Mutating a nanobody against a Lentisphaera barrel protein

The target is a stress-response A/B barrel domain-containing protein from Lentisphaera. The site combines helices, loops and a strand, with lysines scattered among hydrophobic residues.

Target sequence: MKKLLFLCVVLLFVSCQSNRQPDPRIVHVVLTWLNEPTNEKHRNMVIKASEEFLKIPGVLDVGVGIPLMSDRDIVDDSFDVGIFLTFKTEEDLQAYIDHPDHQATVKLILKPLVKKIKVYDIVDL

Starting nanobody: QVQLQESGGGVVGPGGSLRLACAFSGRISGIDVMAWFRQTPGEERDFVAAISVETARISYGDFVEGRFTITRDNAKNTVNLQMNFLKPEDTADYYCAAEADDEDGEFFIYWGQGTQVTVSS

Predicted structure:
């Protein structure tokens, strides 16, 4: 009886820990316009390079994709590759920006293939 | 403004080697990346290689497969592409490129005139 009750209590503590409220996070959105918008080799290089950002410390998630084309005028579907990254804190975002692997990827892979970027940083309240 | 001039193109047999050079001059203080591209007529440009002016870090296109080496000489303001084990599919016009940042998130790329590489049996 007492040993079985102790085991049930331990299992309940593990379950309660999984329900903690998440910390505030930062969403870093990057829209890119390719030098050659129809060049699928270039598009794929940008996508693959961006997926590797997940390996940089402090990056929680990376999403990379193409525009969802729309007939709605308010939708800006003019970019070629969209990238979003999430971070726990603004300090983690800054560390990512300053990370040598991020800077090298931007300089050596993105810049040769991309003519323009637009960046939005969002605090998830 | 930057001026780029490629040299070293020519005709070579399969398995052979060529060394391309790109000399750059003019307003070079803002240039932070030098690159090579190639293009077959009627096709889109392929990325070959890039090198950082500041850090000398390098990237290659997947098709290179270790056969090409990009290097630079800061004293001569040149970037070189050593091409080994050349295949017929490497036949293309090869272009040197230089990149500078614009403050508004736009990137400027300067192109050379190109040098022809022909790999024939």
């Amino acid at each position: 009886m007492k040993k079985l009750l102790f085991l049930c209590v331990v299992l309940l503590f593990v379950s309660c820990q999984s329900n903690r409220q998440p910390d505030p996070r930062i969403v870093h959105v990057v829209l890119t316009w390719l030098n050659e918008p129809t060049n699928e080799k270039h598009r794929n290089m940008v996508i693959k390079a961006s997926e590797e950002f997940l390996k940089i410390p402090g990056v929680l998630d990376v999403g990379v994709g193409i525009p969802l084309m729309s007939d709605r005028d308010i939708v800006d579907d003019s970019f070629d590759v969209g990238i979003f990254l999430t971070f726990k804190t603004e300090e983690d975002l800054q560390a990512y920006i300053d990370h040598p692997d991020h800077q090298a990827t931007v300089k050596l892979i993105l810049k040769p293939l991309v003519k323009k970027i637009k960046v939005y940083d969002i605090v998830d309240l | 403004q930057v001026q780029l001039q490629e040299s070293g193109g020519g005709v070579v047999g399969p398995g052979g080697s060529l060394r391309l050079a790109c000399a750059f001059s003019g307003r070079i203080s803002g240039i932070d990346v030098m690159a090579w591209f190639r293009q077959t007529p009627g096709e889109e440009r392929d990325f070959v290689a890039a090198i950082s002016v500041e850090t000398a870090r390098i990237s290659y296109g997947d098709f290179v497969e270790g056969r090409f080496t990009i290097t630079r000489d800061n004293a001569k303001n040149t970037v070189n592409l050593q091409m080994n084990f050349l295949k017929p599919e490497d036949t293309a016009d090869y272009y040197c490129a230089a990149e500078a940042d614009d403050e508004d998130g736009e990137f400027f790329i300067y192109w050379g005139q190109g040098t022809q590489v022909t790999v024939s049996s």

Every structure and effect on binding described here comes from computation, not experiment. Numbering runs sequentially along each chain, and residues belong to the binder unless marked as the target's. Each variant is built on and compared with the template, the best design so far.

1. Up, down or flat: predicted binding after G105E+E106W in CDR3? Result: Down. G105 forms a backbone hydrogen bond with target I117, which E105 lacks. W106 leaves target K116 for target L110, K111 and I117, and F107 loses its backbone bond to target K115. Disrupted pairing with this target strand plausibly outweighs the new packing.

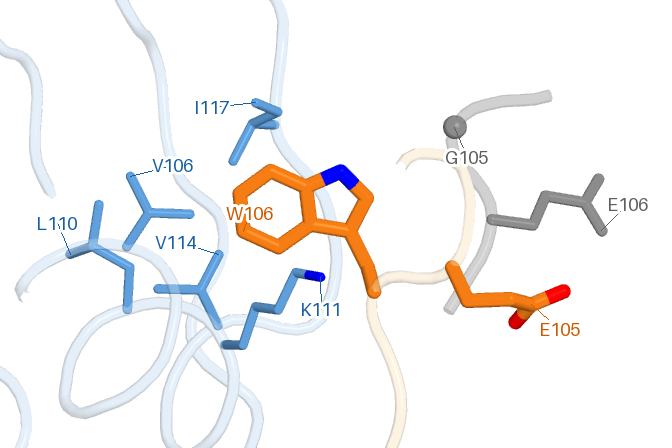
G105E+E106W near target L110, K111 and I117, with the old binder overlaid on the new pose, old side chains gray, new ones orange and target residues blue. Each close-up shows one of several predicted models, with close polar atoms joined by dashes; the discussion ignores those that don't recur across predictions.

2. Is I58L in CDR2 likely to make the binder stickier? Result: No, likely about unchanged. Either side chain only grazes target L108. The salt bridge from binder D101 to target K111 disappears without evident cost. The template stays.

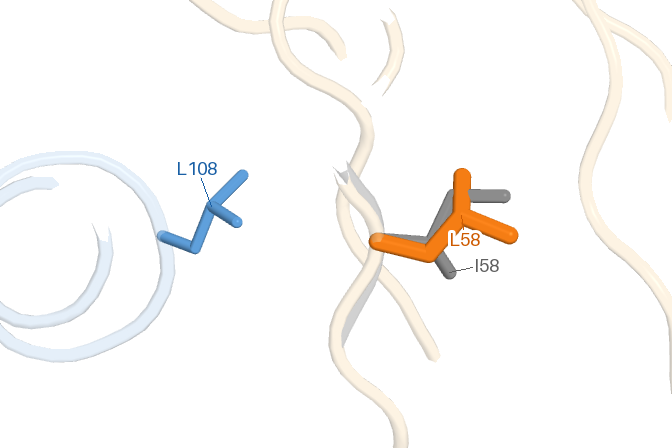
I58L beside target L108.

3. What do R57K+F107L, in CDR2 and CDR3, mean for target engagement? Result: Probably weaker engagement. R57 bonds to the backbone of target P100 and pairs with target D101. Lysine, lacking arginine's broad hydrogen-bonding group, merely rests against target A104 and L108. L107 keeps the backbone bond to target K115 but loses target I117. Either mutation could be responsible.

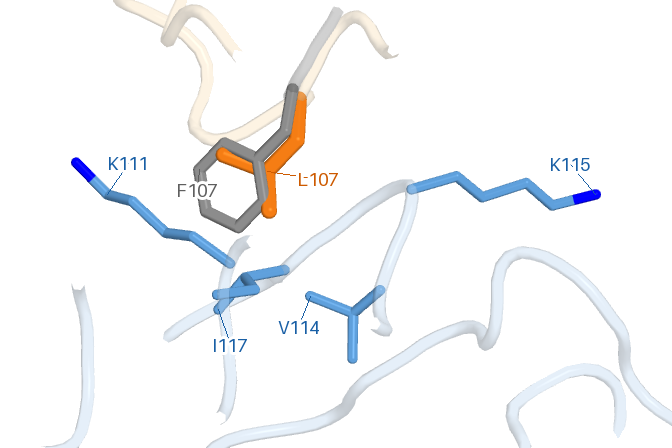
F107L among target K111, V114, K115 and I117.

4. Does D32E+I58T, in CDR1 and CDR2, damage binding? Result: It doesn't; predicted binding improves. The longer E32 retains the salt bridge to target K111, while T58, like isoleucine, hardly meets target L108. These contacts do not explain the gain. Both mutations enter the template.

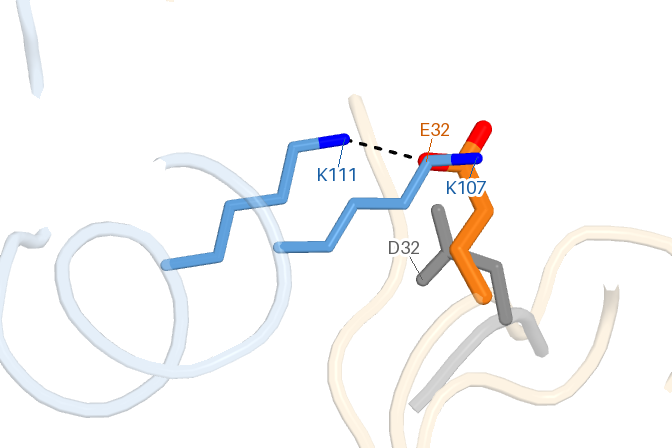
D32E with target K107 and K111.

5. Does modelled binding go up, go down or stay flat after R57W+G105L? Result: Down. Tryptophan lies against target P100, Q103 and A104, but gives up arginine's hydrogen bond and its charge pairing with target D101. L105 loses the backbone bond to target I117. Hydrophobic bulk seems a poor substitute for these polar links.

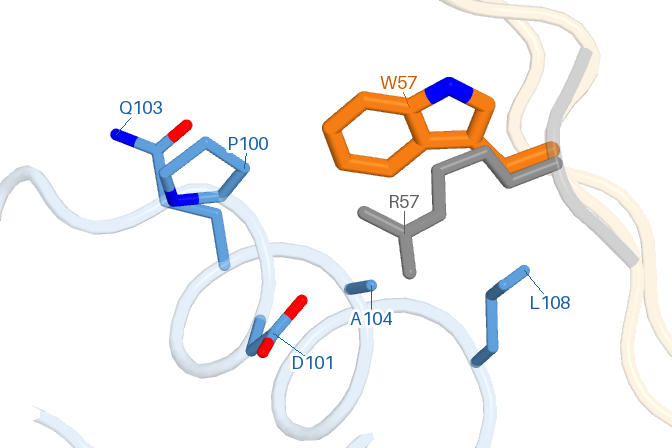
R57W near target P100, D101, Q103 and A104.

6. Is a stickier binder likely with R57K+G105P? Result: No, likely less sticky. K57 loses arginine's links to target P100 and D101, whereas P105 preserves the backbone bond to target I117. This points toward position 57, although a cost from proline's rigidity cannot be excluded.

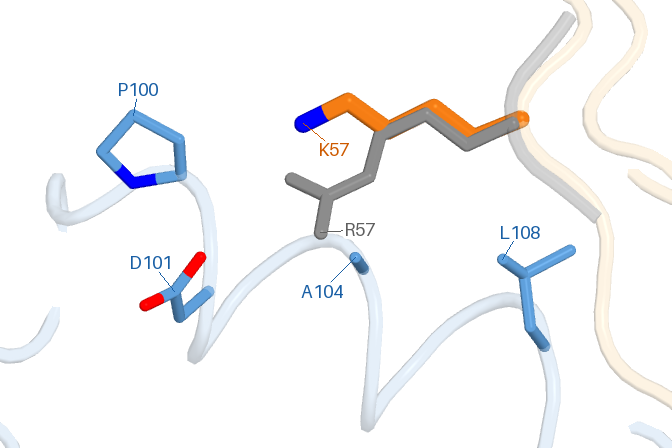
R57K near target P100, D101, A104 and L108.

7. How should target engagement respond to G105F+F107M? Result: It probably weakens. F105 leans against target K111 and I117 without glycine's backbone bond. M107 retains target K111 but loses target V114, I117 and the backbone bond to target K115. Lost strand pairing is again a plausible cause.

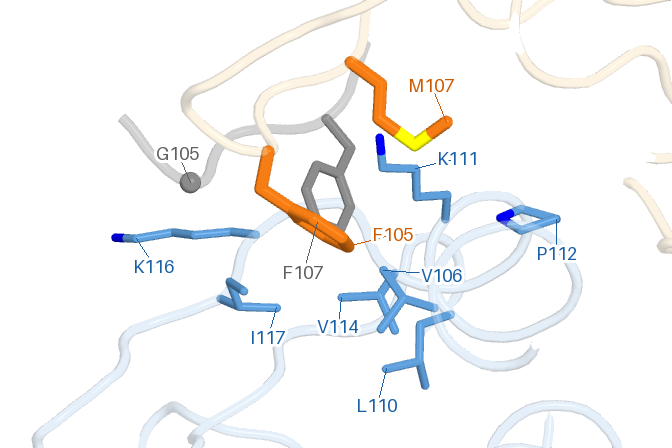
G105F+F107M around target K111, V114 and I117.

8. Is I51F+E54Y in CDR2 harmful to binding? Result: It is; predicted binding suffers greatly. E54 forms a salt bridge with target K107, while neutral tyrosine finds no lasting partner. Residue 51 stays marginal to target L108. The missing charge probably matters, and the bulkier F51 may add strain.

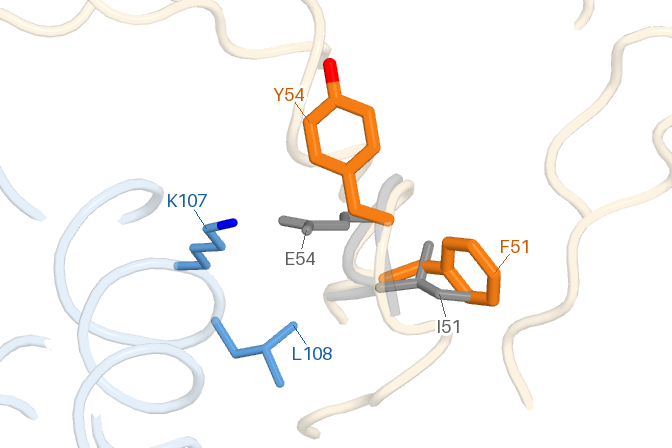
I51F+E54Y with target K107 and L108.

9. Up, down or flat: expected binding after G105I+E106Y? Result: Far down. I105 forfeits the backbone bond to target I117. Y106 moves from target K116 to target K111 and I117, while F107 loses its hold on target K111 and V114. A new salt bridge from E99 to target K111 apparently cannot offset this rearrangement.

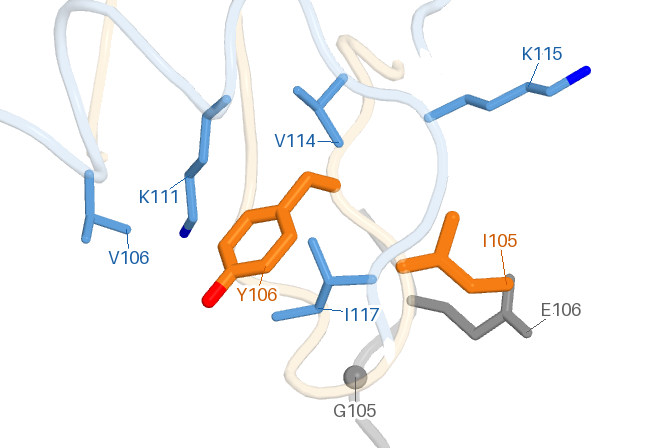
G105I+E106Y near target K111, K115 and I117, with the old binder overlaid on the new pose.

10. Is E99N in CDR3 likely to make the binder stickier? Result: Yes, likely stickier. Glutamate simply rests against target K111. Asparagine keeps that contact and adds a hydrogen bond to the lysine's backbone. Its amide can donate a hydrogen bond where a carboxylate cannot, which may explain the gain. E99N joins the template.

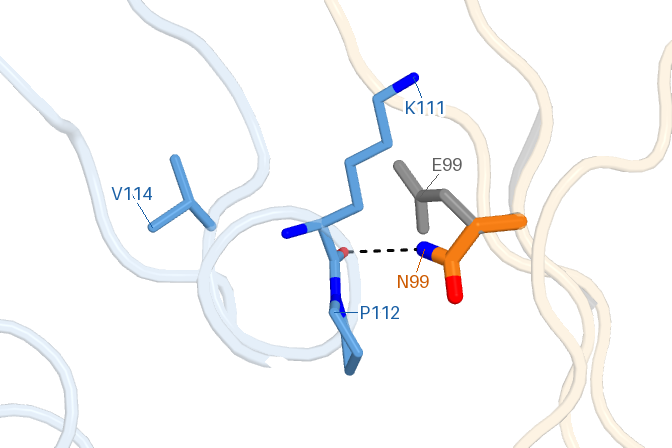
E99N beside target K111, P112 and V114.

11. What consequence does S52F in CDR2 have for engagement? Result: Probably much weaker engagement. Serine only skims target K107 and L108. Phenylalanine presses against target A104 and L108, and the binder shifts. E32 trades target K111 for target K107, and framework F37 loses target P112 and L113. The ring seems too large for the original fit.

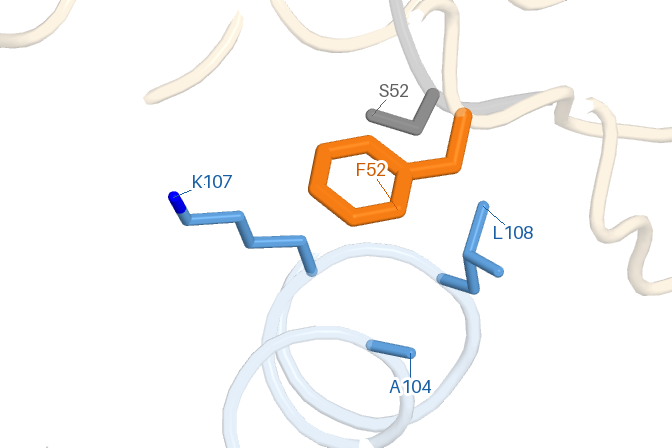
S52F with target A104, K107 and L108.

12. Does A100L+I109L in CDR3 damage binding? Result: It doesn't; computed binding improves. L109 settles against target P112, which isoleucine only brushes, while residue 100 has no stable target contact in either form. The gain comes despite N99 losing its hydrogen bond and E44 approaching like-charged target E36. Better hydrophobic packing may contribute, but neither mutation is tested alone. Both enter the template.

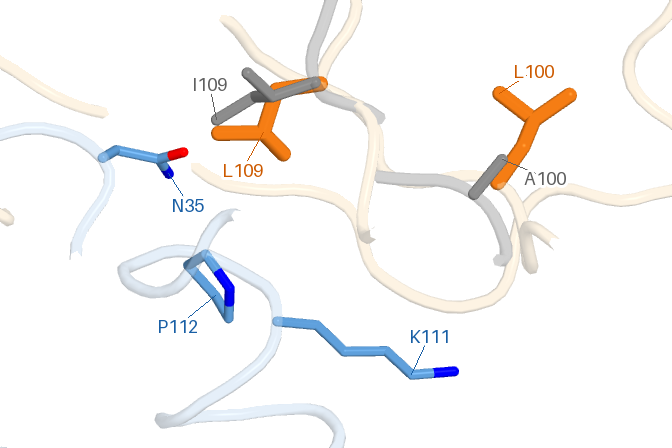
A100L+I109L with target N35, K111 and P112.

13. Is predicted binding up, down or flat after A50V+E106D, in CDR2 and CDR3? Result: Far down. Valine keeps alanine's contact with target L108 and adds target P112, but F37 loses target L113 and R57 its salt bridge to target D101. Either acid at 106 scarcely reaches target K115 and K116. Crowding at position 50 may be displacing its neighbours.

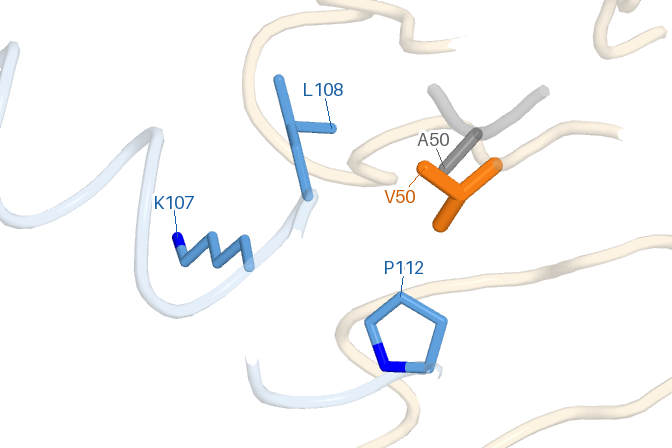
A50V near target L108 and P112.

14. Is E54I likely to yield a stickier binder? Result: No, likely less sticky. The salt bridge to target K107 vanishes, and isoleucine makes no persistent contact in its place. This single mutation supports the value of an acid facing that lysine.

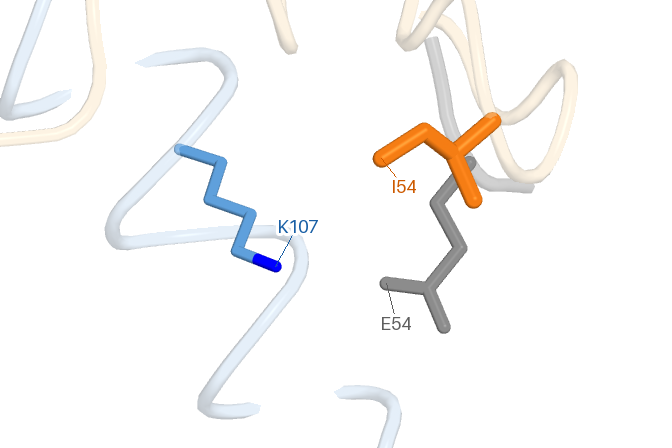
E54I with target K107.

15. What does R57K+F107L do to engagement on the current template? Result: It probably weakens it greatly. K57 again loses the salt bridge to target D101. This time L107 keeps all of phenylalanine's partners, and E106 gains a salt bridge to target K116. Losing arginine is the more visible explanation, though leucine may also fill its space less well.

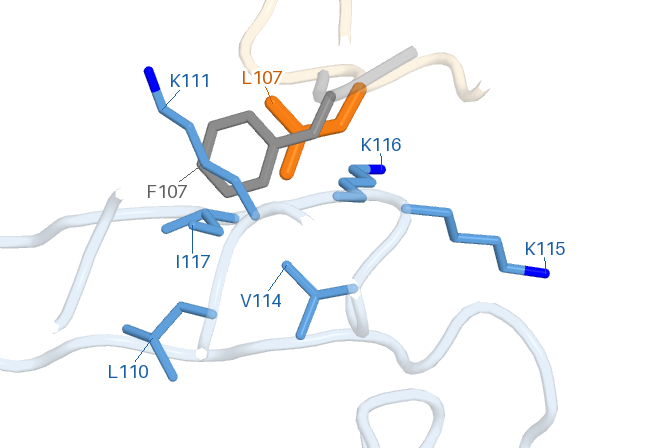
F107L among target K111, V114, K115 and I117.

16. Does A50I+I51L in CDR2 impair binding? Result: It does; modelled binding suffers greatly. I50, like valine, reaches target P112 as well as target L108, and residue 51 remains peripheral. Framework E44 loses its bond to the backbone of target N39. These contacts hardly explain so large a drop, though crowding at 50 would fit both variants there.

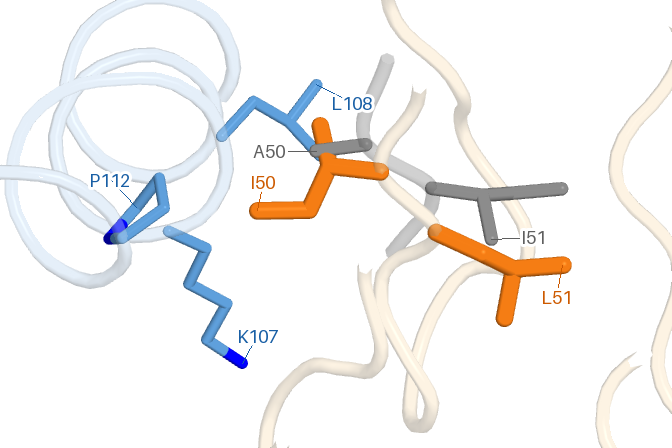
A50I+I51L near target K107, L108 and P112.

The best design is variant 12, which carries D32E+I58T+E99N+A100L+I109L. It is predicted to bind far better than the starting nanobody, with a confidently modelled interface.

Final sequence: QVQLQESGGGVVGPGGSLRLACAFSGRISGIEVMAWFRQTPGEERDFVAAISVETARTSYGDFVEGRFTITRDNAKNTVNLQMNFLKPEDTADYYCAANLDDEDGEFFLYWGQGTQVTVSS

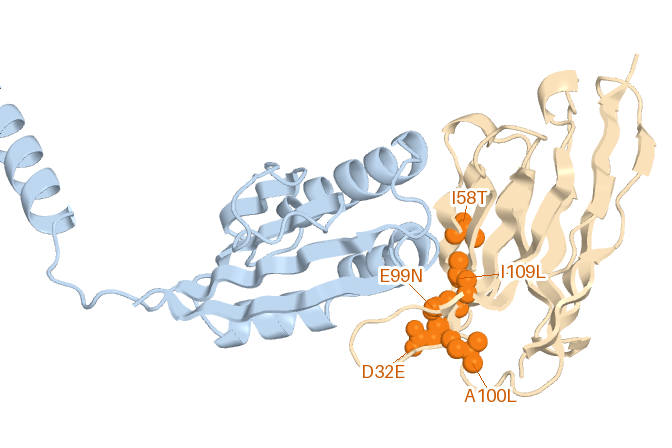
The final complex, with the target pale blue, the binder pale orange and side chains that differ from the start as orange spheres.

What does this target want from a binder? The predictions favor complementary charges: E32 facing target K111, E54 facing target K107, and arginine rather than lysine at 57 facing target D101. In CDR3 they favor G105 and F107 bonding to the backbone of target I117 and K115, respectively, and a neutral amide at 99. L109 against target P112 is favored together with L100, as is T58 together with E32. Framework F37 and F47 cover target P112 and L113, and residues 44 to 46 supply polar contacts, though none of these is mutated.

The predictions disfavor removing the acid at 54 or putting a large ring at 52. On evidence from paired mutations only, they also disfavor enlarging A50 or replacing R57, G105 or F107. Extra hydrophobic contact tends not to pay when it costs an existing salt bridge or the strand pairing.